The site on the acyl carrier protein from Myceligenerans posed a problem of mixed chemistry. Its helices and loops set hydrocarbon side chains beside hydroxyls, exposed backbone and charges of both signs, and a binder covering such a surface has to compensate for the water it strips from polar groups. The binder here was a nanobody (VHH). All structures and binding effects described below were predicted by computation, and none was measured.

Target sequence: MSSLDDTTERYIKNLICDILDVNPSDVSETSPLARHGADSLATIEIITRLEQTLGITIERQDVPRMADLAGVYDVVAEAGRRKD

Starting nanobody: QVQLQESGGGLEQPGGSLRLSCATSGVGSRINGVGWYRQAPGKQRELVATFSSDGKTFYADFVEGRFTISRDNAKNTVYLQMNGLRPEDTAVYYCHAFALDRTTRDHSLYWGQGTQVTVSS

Here is the predicted structure of the unmutated complex.
Amino acid sequence: MSSLDDTTERYIKNLICDILDVNPSDVSETSPLARHGADSLATIEIITRLEQTLGITIERQDVPRMADLAGVYDVVAEAGRRKD
Amino acid sequence: QVQLQESGGGLEQPGGSLRLSCATSGVGSRINGVGWYRQAPGKQRELVATFSSDGKTFYADFVEGRFTISRDNAKNTVYLQMNGLRPEDTAVYYCHAFALDRTTRDHSLYWGQGTQVTVSS
Repeated sequence: MSSLDDTTERYIKNLICDILDVNPSDVSETSPLARHGADSLATIEIITRLEQTLGITIERQDVPRMADLAGVYDVVAEAGRRKD
Repeated sequence: QVQLQESGGGLEQPGGSLRLSCATSGVGSRINGVGWYRQAPGKQRELVATFSSDGKTFYADFVEGRFTISRDNAKNTVYLQMNGLRPEDTAVYYCHAFALDRTTRDHSLYWGQGTQVTVSS
């Protein structure tokens, strides 16, 4: 359901991996980010950085869907469309 | 599709100022956010500042209050006012946008060509 292009997905993946201090090659689209160190504080930082760098607003009700990269991509794409 | 055209780079002395401009155009697109990144030789591209469509701004820590991002909606132009320039600010500065293409419904990141800022040591 994501409608992000590959470049945007790579940007998001690299941003998340940088926050988590992990190699992007170790993170698949469906591996739980919690296994890579995404606790509550890291999740807040990820959301804040995505909102700041992409100019979107991520709703609190959508945060549980951001458990893996696939979910992050979906939430970001939906947030980008909200002010259409 | 979004097109970004940077201008305003140049050579300055330490403590000097420059204003970078990024003219945005994109028939059939909606811009969610516009920002500035920079890349010094041999370094990775790093975020400088962003301006979201709802008016929120963000600045990287190294800016230390010296730069201001702003937007002129009538001109579809985003500015980066750079004051108190230091030699370590020397880099190519890139305008960047995250935008929805209303026709394809895809979101994309768009980059300008870059403008060189050089602060003499």

Residues are numbered sequentially along each chain, with no antibody scheme, and belong to the nanobody unless marked as the target's. A script chose the replacements. Each variant was built from, and compared with, the best design so far, called the reference.

The first variant was R105→D in CDR3, where the arginine had only grazed target S3 and R81. Computed binding stayed about level. The aspartate formed a salt bridge and a backbone hydrogen bond with target R81, while F98 lost touch with target L4. Exposed ion pairs often gain little over hydration, which may explain the indifference. The starting design remained the reference.

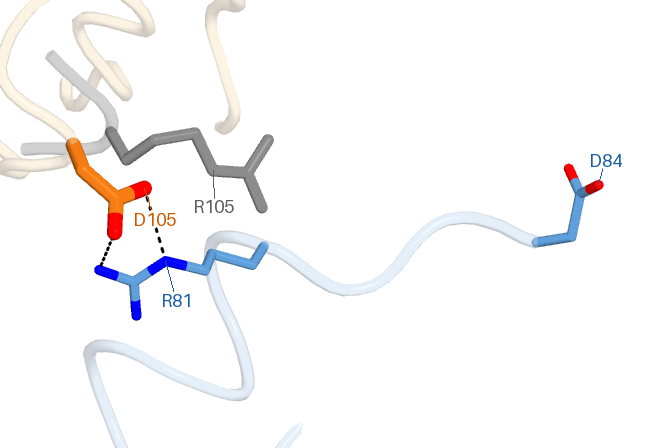
R105→D near target R81 and D84, with the old side chain gray, the new one orange and target residues blue. Each close-up shows one of several predicted models, with close polar atoms joined by dashes; a bond that most other predictions lack is treated as absent in the text.

R30→G, T50→H and D106→G came together. R30 in CDR1 had rested against target D84, T50 in CDR2 had hydrogen-bonded to the backbone of target Q52, and D106 in CDR3 had brushed target S3. The modelled interface deteriorated sharply, and no reliable binding geometry emerged. Histidine may have been too bulky for the threonine's hydrogen-bonding role, though the glycines could also have loosened their loops.

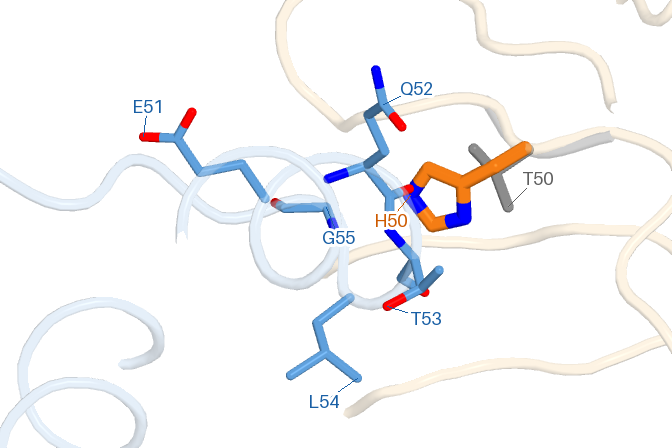
T50→H beside target E51 through G55, overlaid on the earlier design's pose.

S52→K, F58→W and F98→Y enlarged residues that had packed on the target: S52 and F58 in CDR2 against its G55 and Q52, and F98 in CDR3 against its L4, L54 and I56. The calculation strongly disfavored the set and could not place the nanobody with confidence. Crowding, or a tyrosine hydroxyl buried among aliphatic groups, were possible causes.

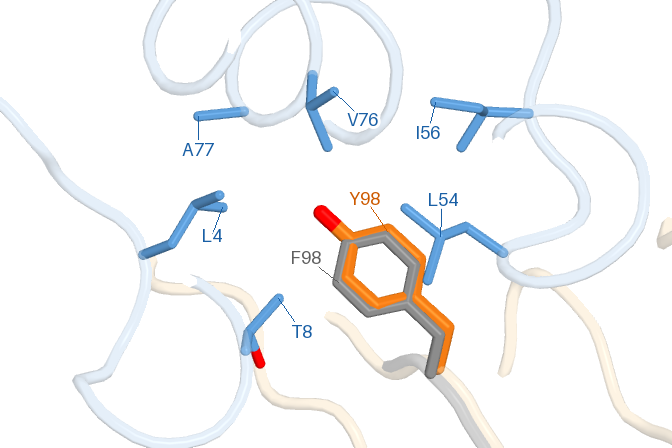
F98→Y among target L4, T8, L54 and I56.

L100→V shortened a CDR3 side chain that had made only glancing contact with target R81. Computed binding went down, and the pose became uncertain. So slight a contact did not explain the loss; branching close to the backbone may have altered the loop's preferred shape.

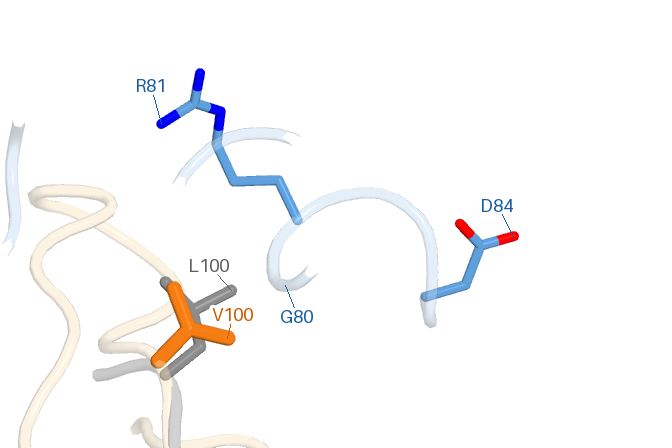
L100→V near target G80, R81 and D84.

Another variant combined S53→L, L100→Y and H107→K. S53 in CDR2 had skimmed target G55 and K83, and L100 target R81. H107 in CDR3 had paired its backbone with those of target S3 and D5 while lying against target G80 and R81. The combination was expected to hurt, and it gave no dependable pose. Lysine beside target R81 might have been repelled, but its effect was not isolated.

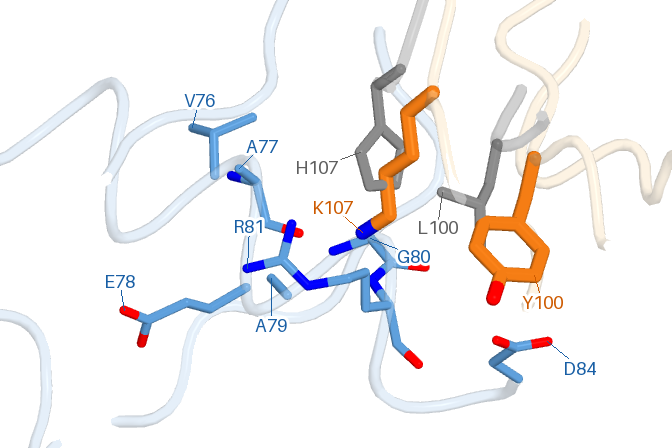
H107→K and L100→Y near target A77, G80, R81 and D84, overlaid on the earlier design's pose.

S52→M, F98→N and R105→H changed the serine on target G55, the phenylalanine on target L4, L54 and I56, and the arginine loosely next to target S3 and R81. Computed binding fell steeply, with no settled arrangement of the two proteins. A small polar amide would plausibly cover those aliphatic residues poorly, although the other replacements may have contributed.

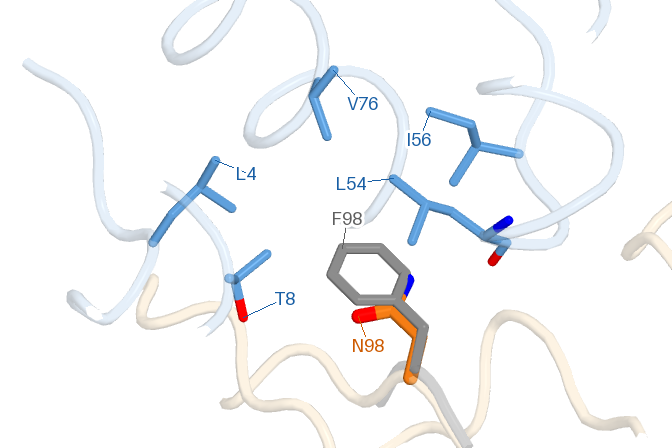
F98→N facing target L4, L54 and I56, overlaid on the earlier design's pose.

L100→Y was then tested alone, again replacing the leucine at the fringe of target R81. The modelled interface was neither better nor worse, so the reference stood. The tyrosine found no lasting partner, while R30 gained a hydrogen bond to the backbone of target R81. This position apparently had room for a ring, which cast suspicion on S53→L or H107→K in the earlier combination.

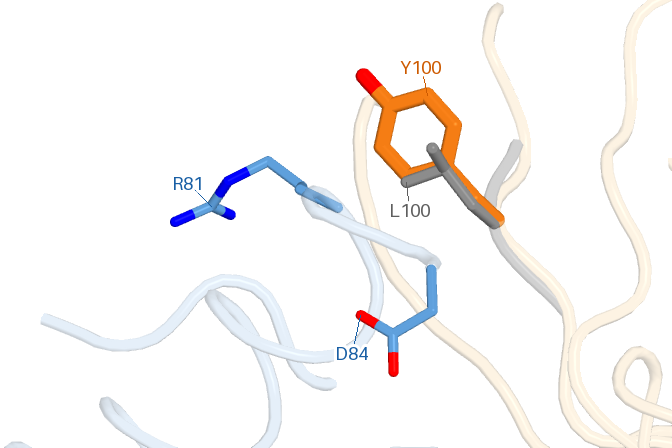
L100→Y near target R81 and D84.

S52→P in CDR2 was joined by S108→R and L109→F in CDR3. S52 had sat on target G55, S108 had hydrogen-bonded to target D5, and L109 had packed on target T8 and Y11, with a backbone hydrogen bond to that threonine. This variant was heavily disfavored by the calculation, and its placement was unreliable. The larger side chains may not have fitted, or proline may have distorted CDR2.

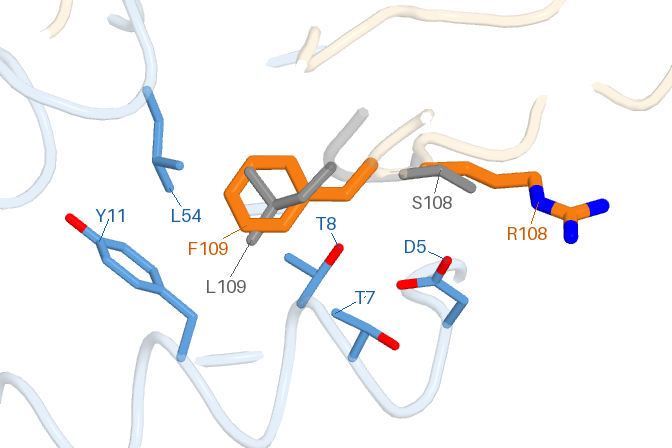
L109→F and S108→R beside target D5, T8 and Y11.

R30→P, R102→N and L109→G removed the arginine on target D84, a CDR3 arginine with no regular partner, and the leucine on target T8 and Y11. The modelled interface deteriorated badly, leaving no trustworthy pose. Glycine offers no side chain to cover the target tyrosine, a likely cost that could not be separated from the others.

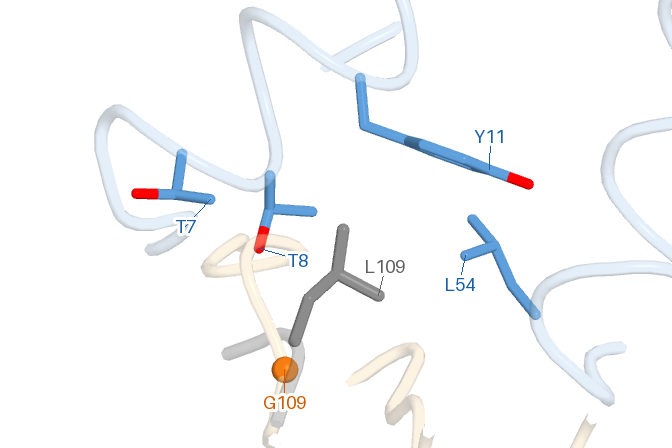
L109→G near target T8, Y11 and L54, overlaid on the earlier design's pose.

L109→P changed only that leucine, with its packing on target T8 and Y11 and its backbone hydrogen bond. Computed binding dropped a long way, and no clear pose was found. Proline has no backbone NH to donate and a much shorter reach, so it may have compromised both interactions.

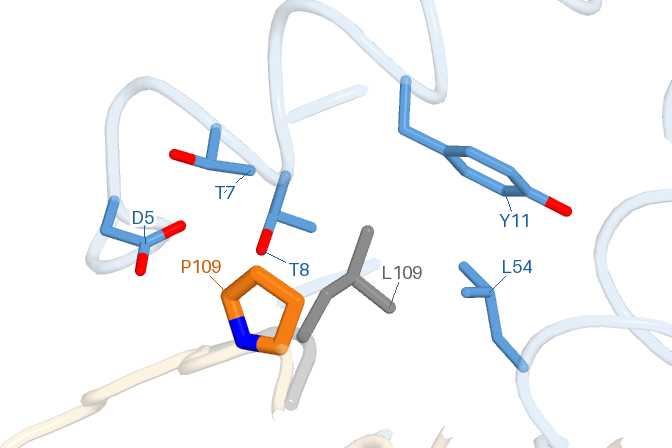
L109→P near target D5, T8 and Y11, overlaid on the earlier design's pose.

H107→L replaced the histidine that had lain on target G80 and R81 and paired through its backbone with target S3 and D5. The modelled interface improved greatly, and this variant became the reference. The leucine still touched target G80 and R81 and also reached target L4 and A77, although the backbone pairing was no longer seen. R105 gained a hydrogen bond to the backbone of target R81, and F98 left target L4. A nonpolar side chain probably suited this hydrocarbon-lined spot better than a polar imidazole.

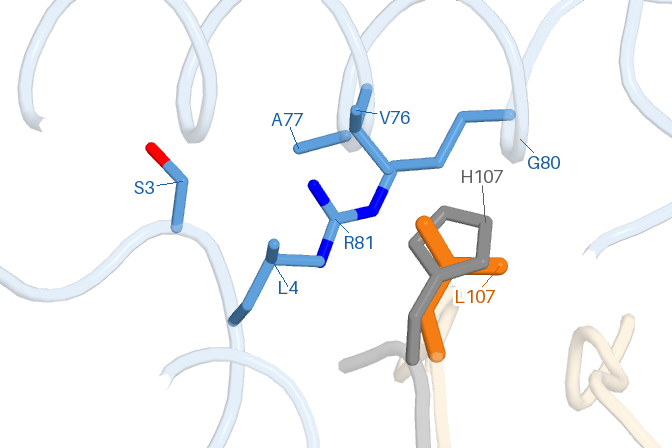
H107→L among target L4, A77, G80 and R81.

F98→I, L100→F and L107→T were all in CDR3. In the new reference, F98 had packed on target T8, L54 and I56, L100 on target R81, and L107 on target L4, A77, G80 and R81. The set was expected to hurt severely, and the complex was poorly defined. The smaller residues at 98 and 107 may together have left the nonpolar surface underfilled.

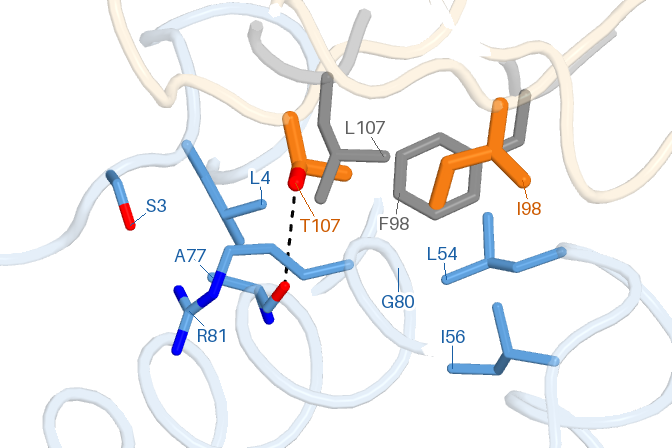
L107→T and F98→I near target L4, L54, I56, A77 and G80.

In S53→E, F98→W and R105→L, the serine had hardly met target G55, the phenylalanine had covered target T8, L54 and I56, and the arginine had hydrogen-bonded with target R81. Computed binding went far down, without a credible pose. An oversized indole or the loss of the arginine's side-chain hydrogen bond could each have been responsible.

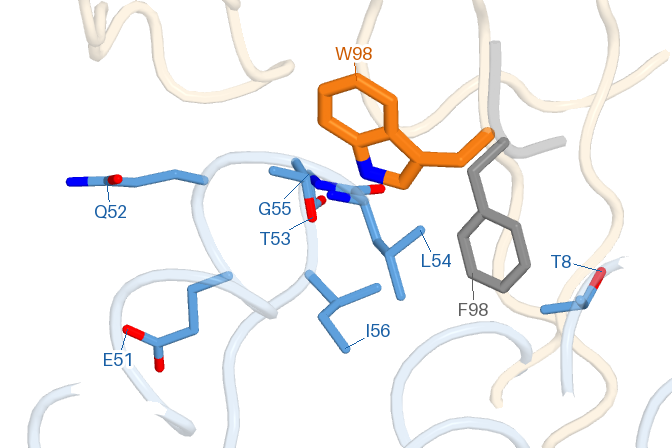
F98→W near target T8, L54 and I56, overlaid on the earlier design's pose.

L109→K altered a leucine that in this reference lay against target Y11. The calculation disfavored it by a wide margin and gave no firm placement. Lysine keeps the backbone NH that proline lacks, so the leucine's side chain itself seemed to matter, probably as a compact, uncharged partner for the target's ring.

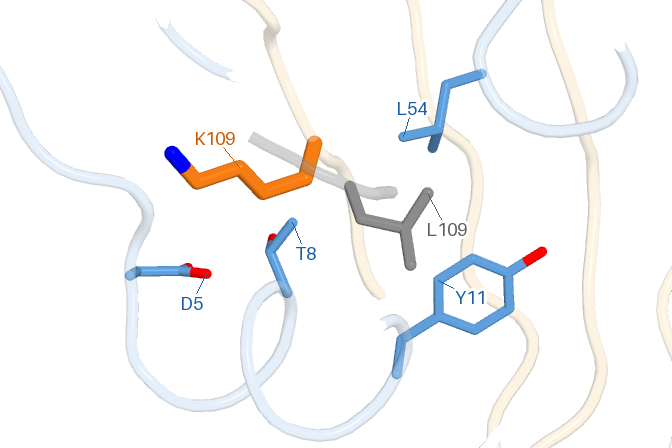
L109→K beside target D5, T8, Y11 and L54.

N32→L and G33→L in CDR1 accompanied D106→R in CDR3. N32 had packed on target I56 and G80 and hydrogen-bonded to that glycine's backbone, G33 had paired with the backbone of target L54, and D106 had grazed target R81. Computed binding went up, and all three replacements were carried forward.

L32 lay on target G80 and K83, L33 on target T53, L54 and G55, and R106 against target D5. Target K83 gained a salt bridge from the nanobody's D54 and a hydrogen bond to its backbone from R30, and L107 paired with the backbone of target S3. Some contacts lapsed, including that of F98 with target I56. Wider nonpolar coverage and better charge matching were both plausible, but no single replacement could be credited.

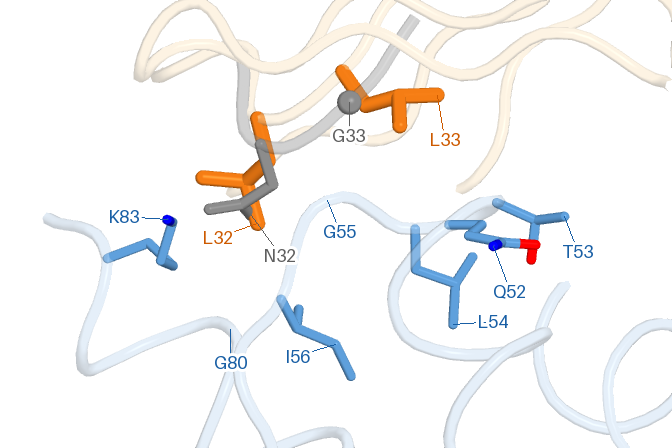
N32→L and G33→L along target T53, L54, G55, G80 and K83.

L32→S, S52→R and D54→E followed. L32 had covered target G80 and K83, S52 had lightly touched target G55, and D54 in CDR2 had formed the salt bridge to target K83. The modelled interface deteriorated greatly. R52 made a new salt bridge to target E51, but S32 only brushed target L54 and G55, E54 had no stable partner, and R30 let go of target K83. Losing the contacts around that lysine probably outweighed the new ion pair.

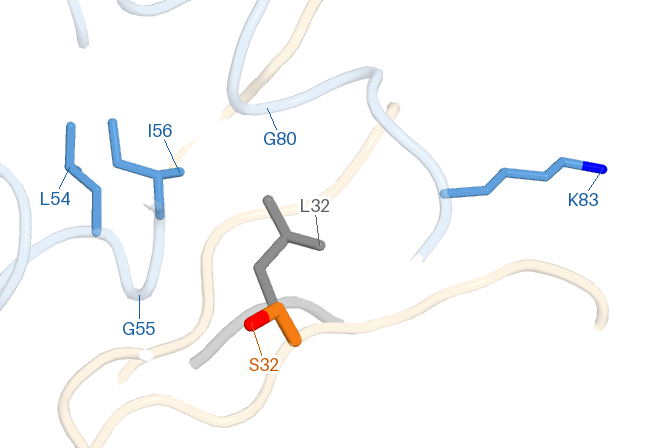
L32→S near target L54, G55, G80 and K83.

A99→V enlarged a CDR3 residue that had no persistent contact with the target. It was favored by the calculation and entered the reference. The valine made no such contact either, but neighboring F98 regained target I56 and S108 packed on target D5, while R30 lost its packing on target K83. The benefit was presumably indirect, perhaps through a better-supported loop.

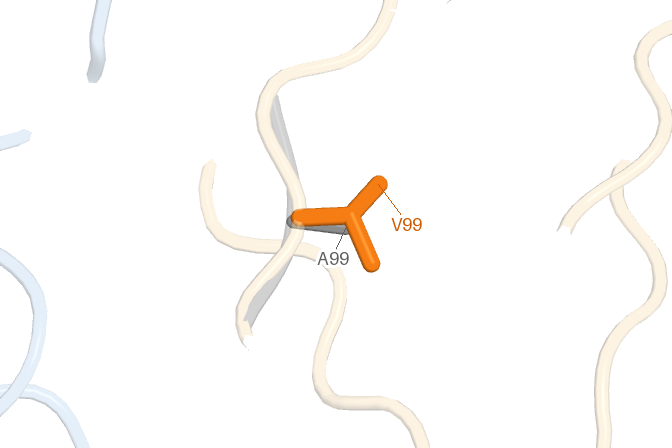
A99→V, with no target residue close enough to be drawn.

L107→F put a ring in place of the leucine that had packed on target L4, A77 and G80 and paired with the backbone of target S3 and D5. Computed binding declined, and the reference kept its leucine. The phenylalanine preserved those contacts and added target R81, and L109 reached target L54. However, F98 lost target I56, and both L100 and R105 stopped packing on target R81. The larger ring seemed to fit at its neighbors' expense.

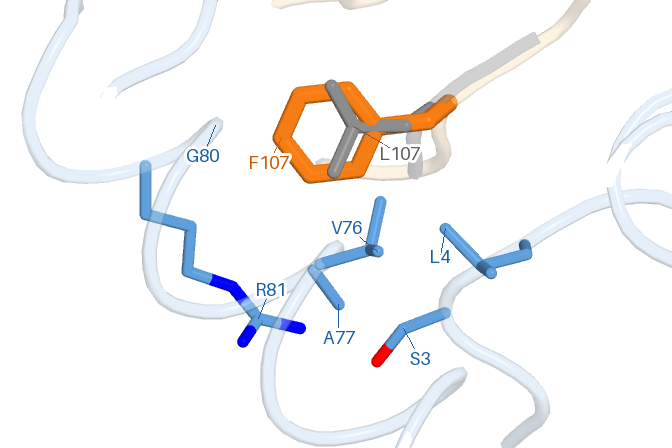
L107→F among target L4, A77, G80 and R81.

The best design overall carried N32→L, G33→L, A99→V, D106→R and H107→L. Its predicted binding was far better than that of the start, and its interface was modelled with confidence.

Final nanobody: QVQLQESGGGLEQPGGSLRLSCATSGVGSRILLVGWYRQAPGKQRELVATFSSDGKTFYADFVEGRFTISRDNAKNTVYLQMNGLRPEDTAVYYCHAFVLDRTTRRLSLYWGQGTQVTVSS

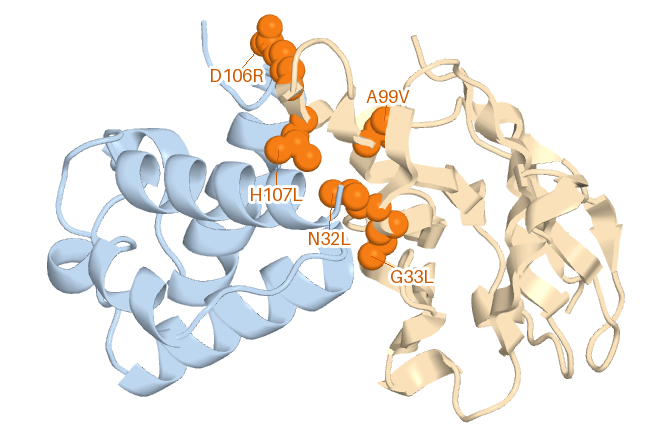
The whole final complex, with the target pale blue, the nanobody pale orange and side chains that differ from the start as orange spheres.

For this target, the predictions favored nonpolar side chains of the right size. The clearest cases were leucine at 107, against target L4, A77 and G80, and leucine at 109, against target T7, T8 and Y11. Phenylalanine at 98 covered target T8, L54 and I56, and every variant that changed it was disfavored, though always with other replacements present. Valine at 99 appeared to help from behind the interface. Leucines at 32 and 33 extended the packing and were favored as a group with arginine at 106.

Polar contacts surrounded this packing in the final model. D54 and R30 held target K83, R102 and R105 formed salt bridges with target D84, S108 hydrogen-bonded to target D5, and T50 to the backbone of target Q52. Framework Y37 and W111, never varied, met target Y11.

The predictions argued against proline or lysine at 109, valine at 100, and either histidine or phenylalanine in place of leucine at 107. They also gave no reason to pursue a salt bridge for its own sake, since a new one could accompany unchanged or much weaker computed binding.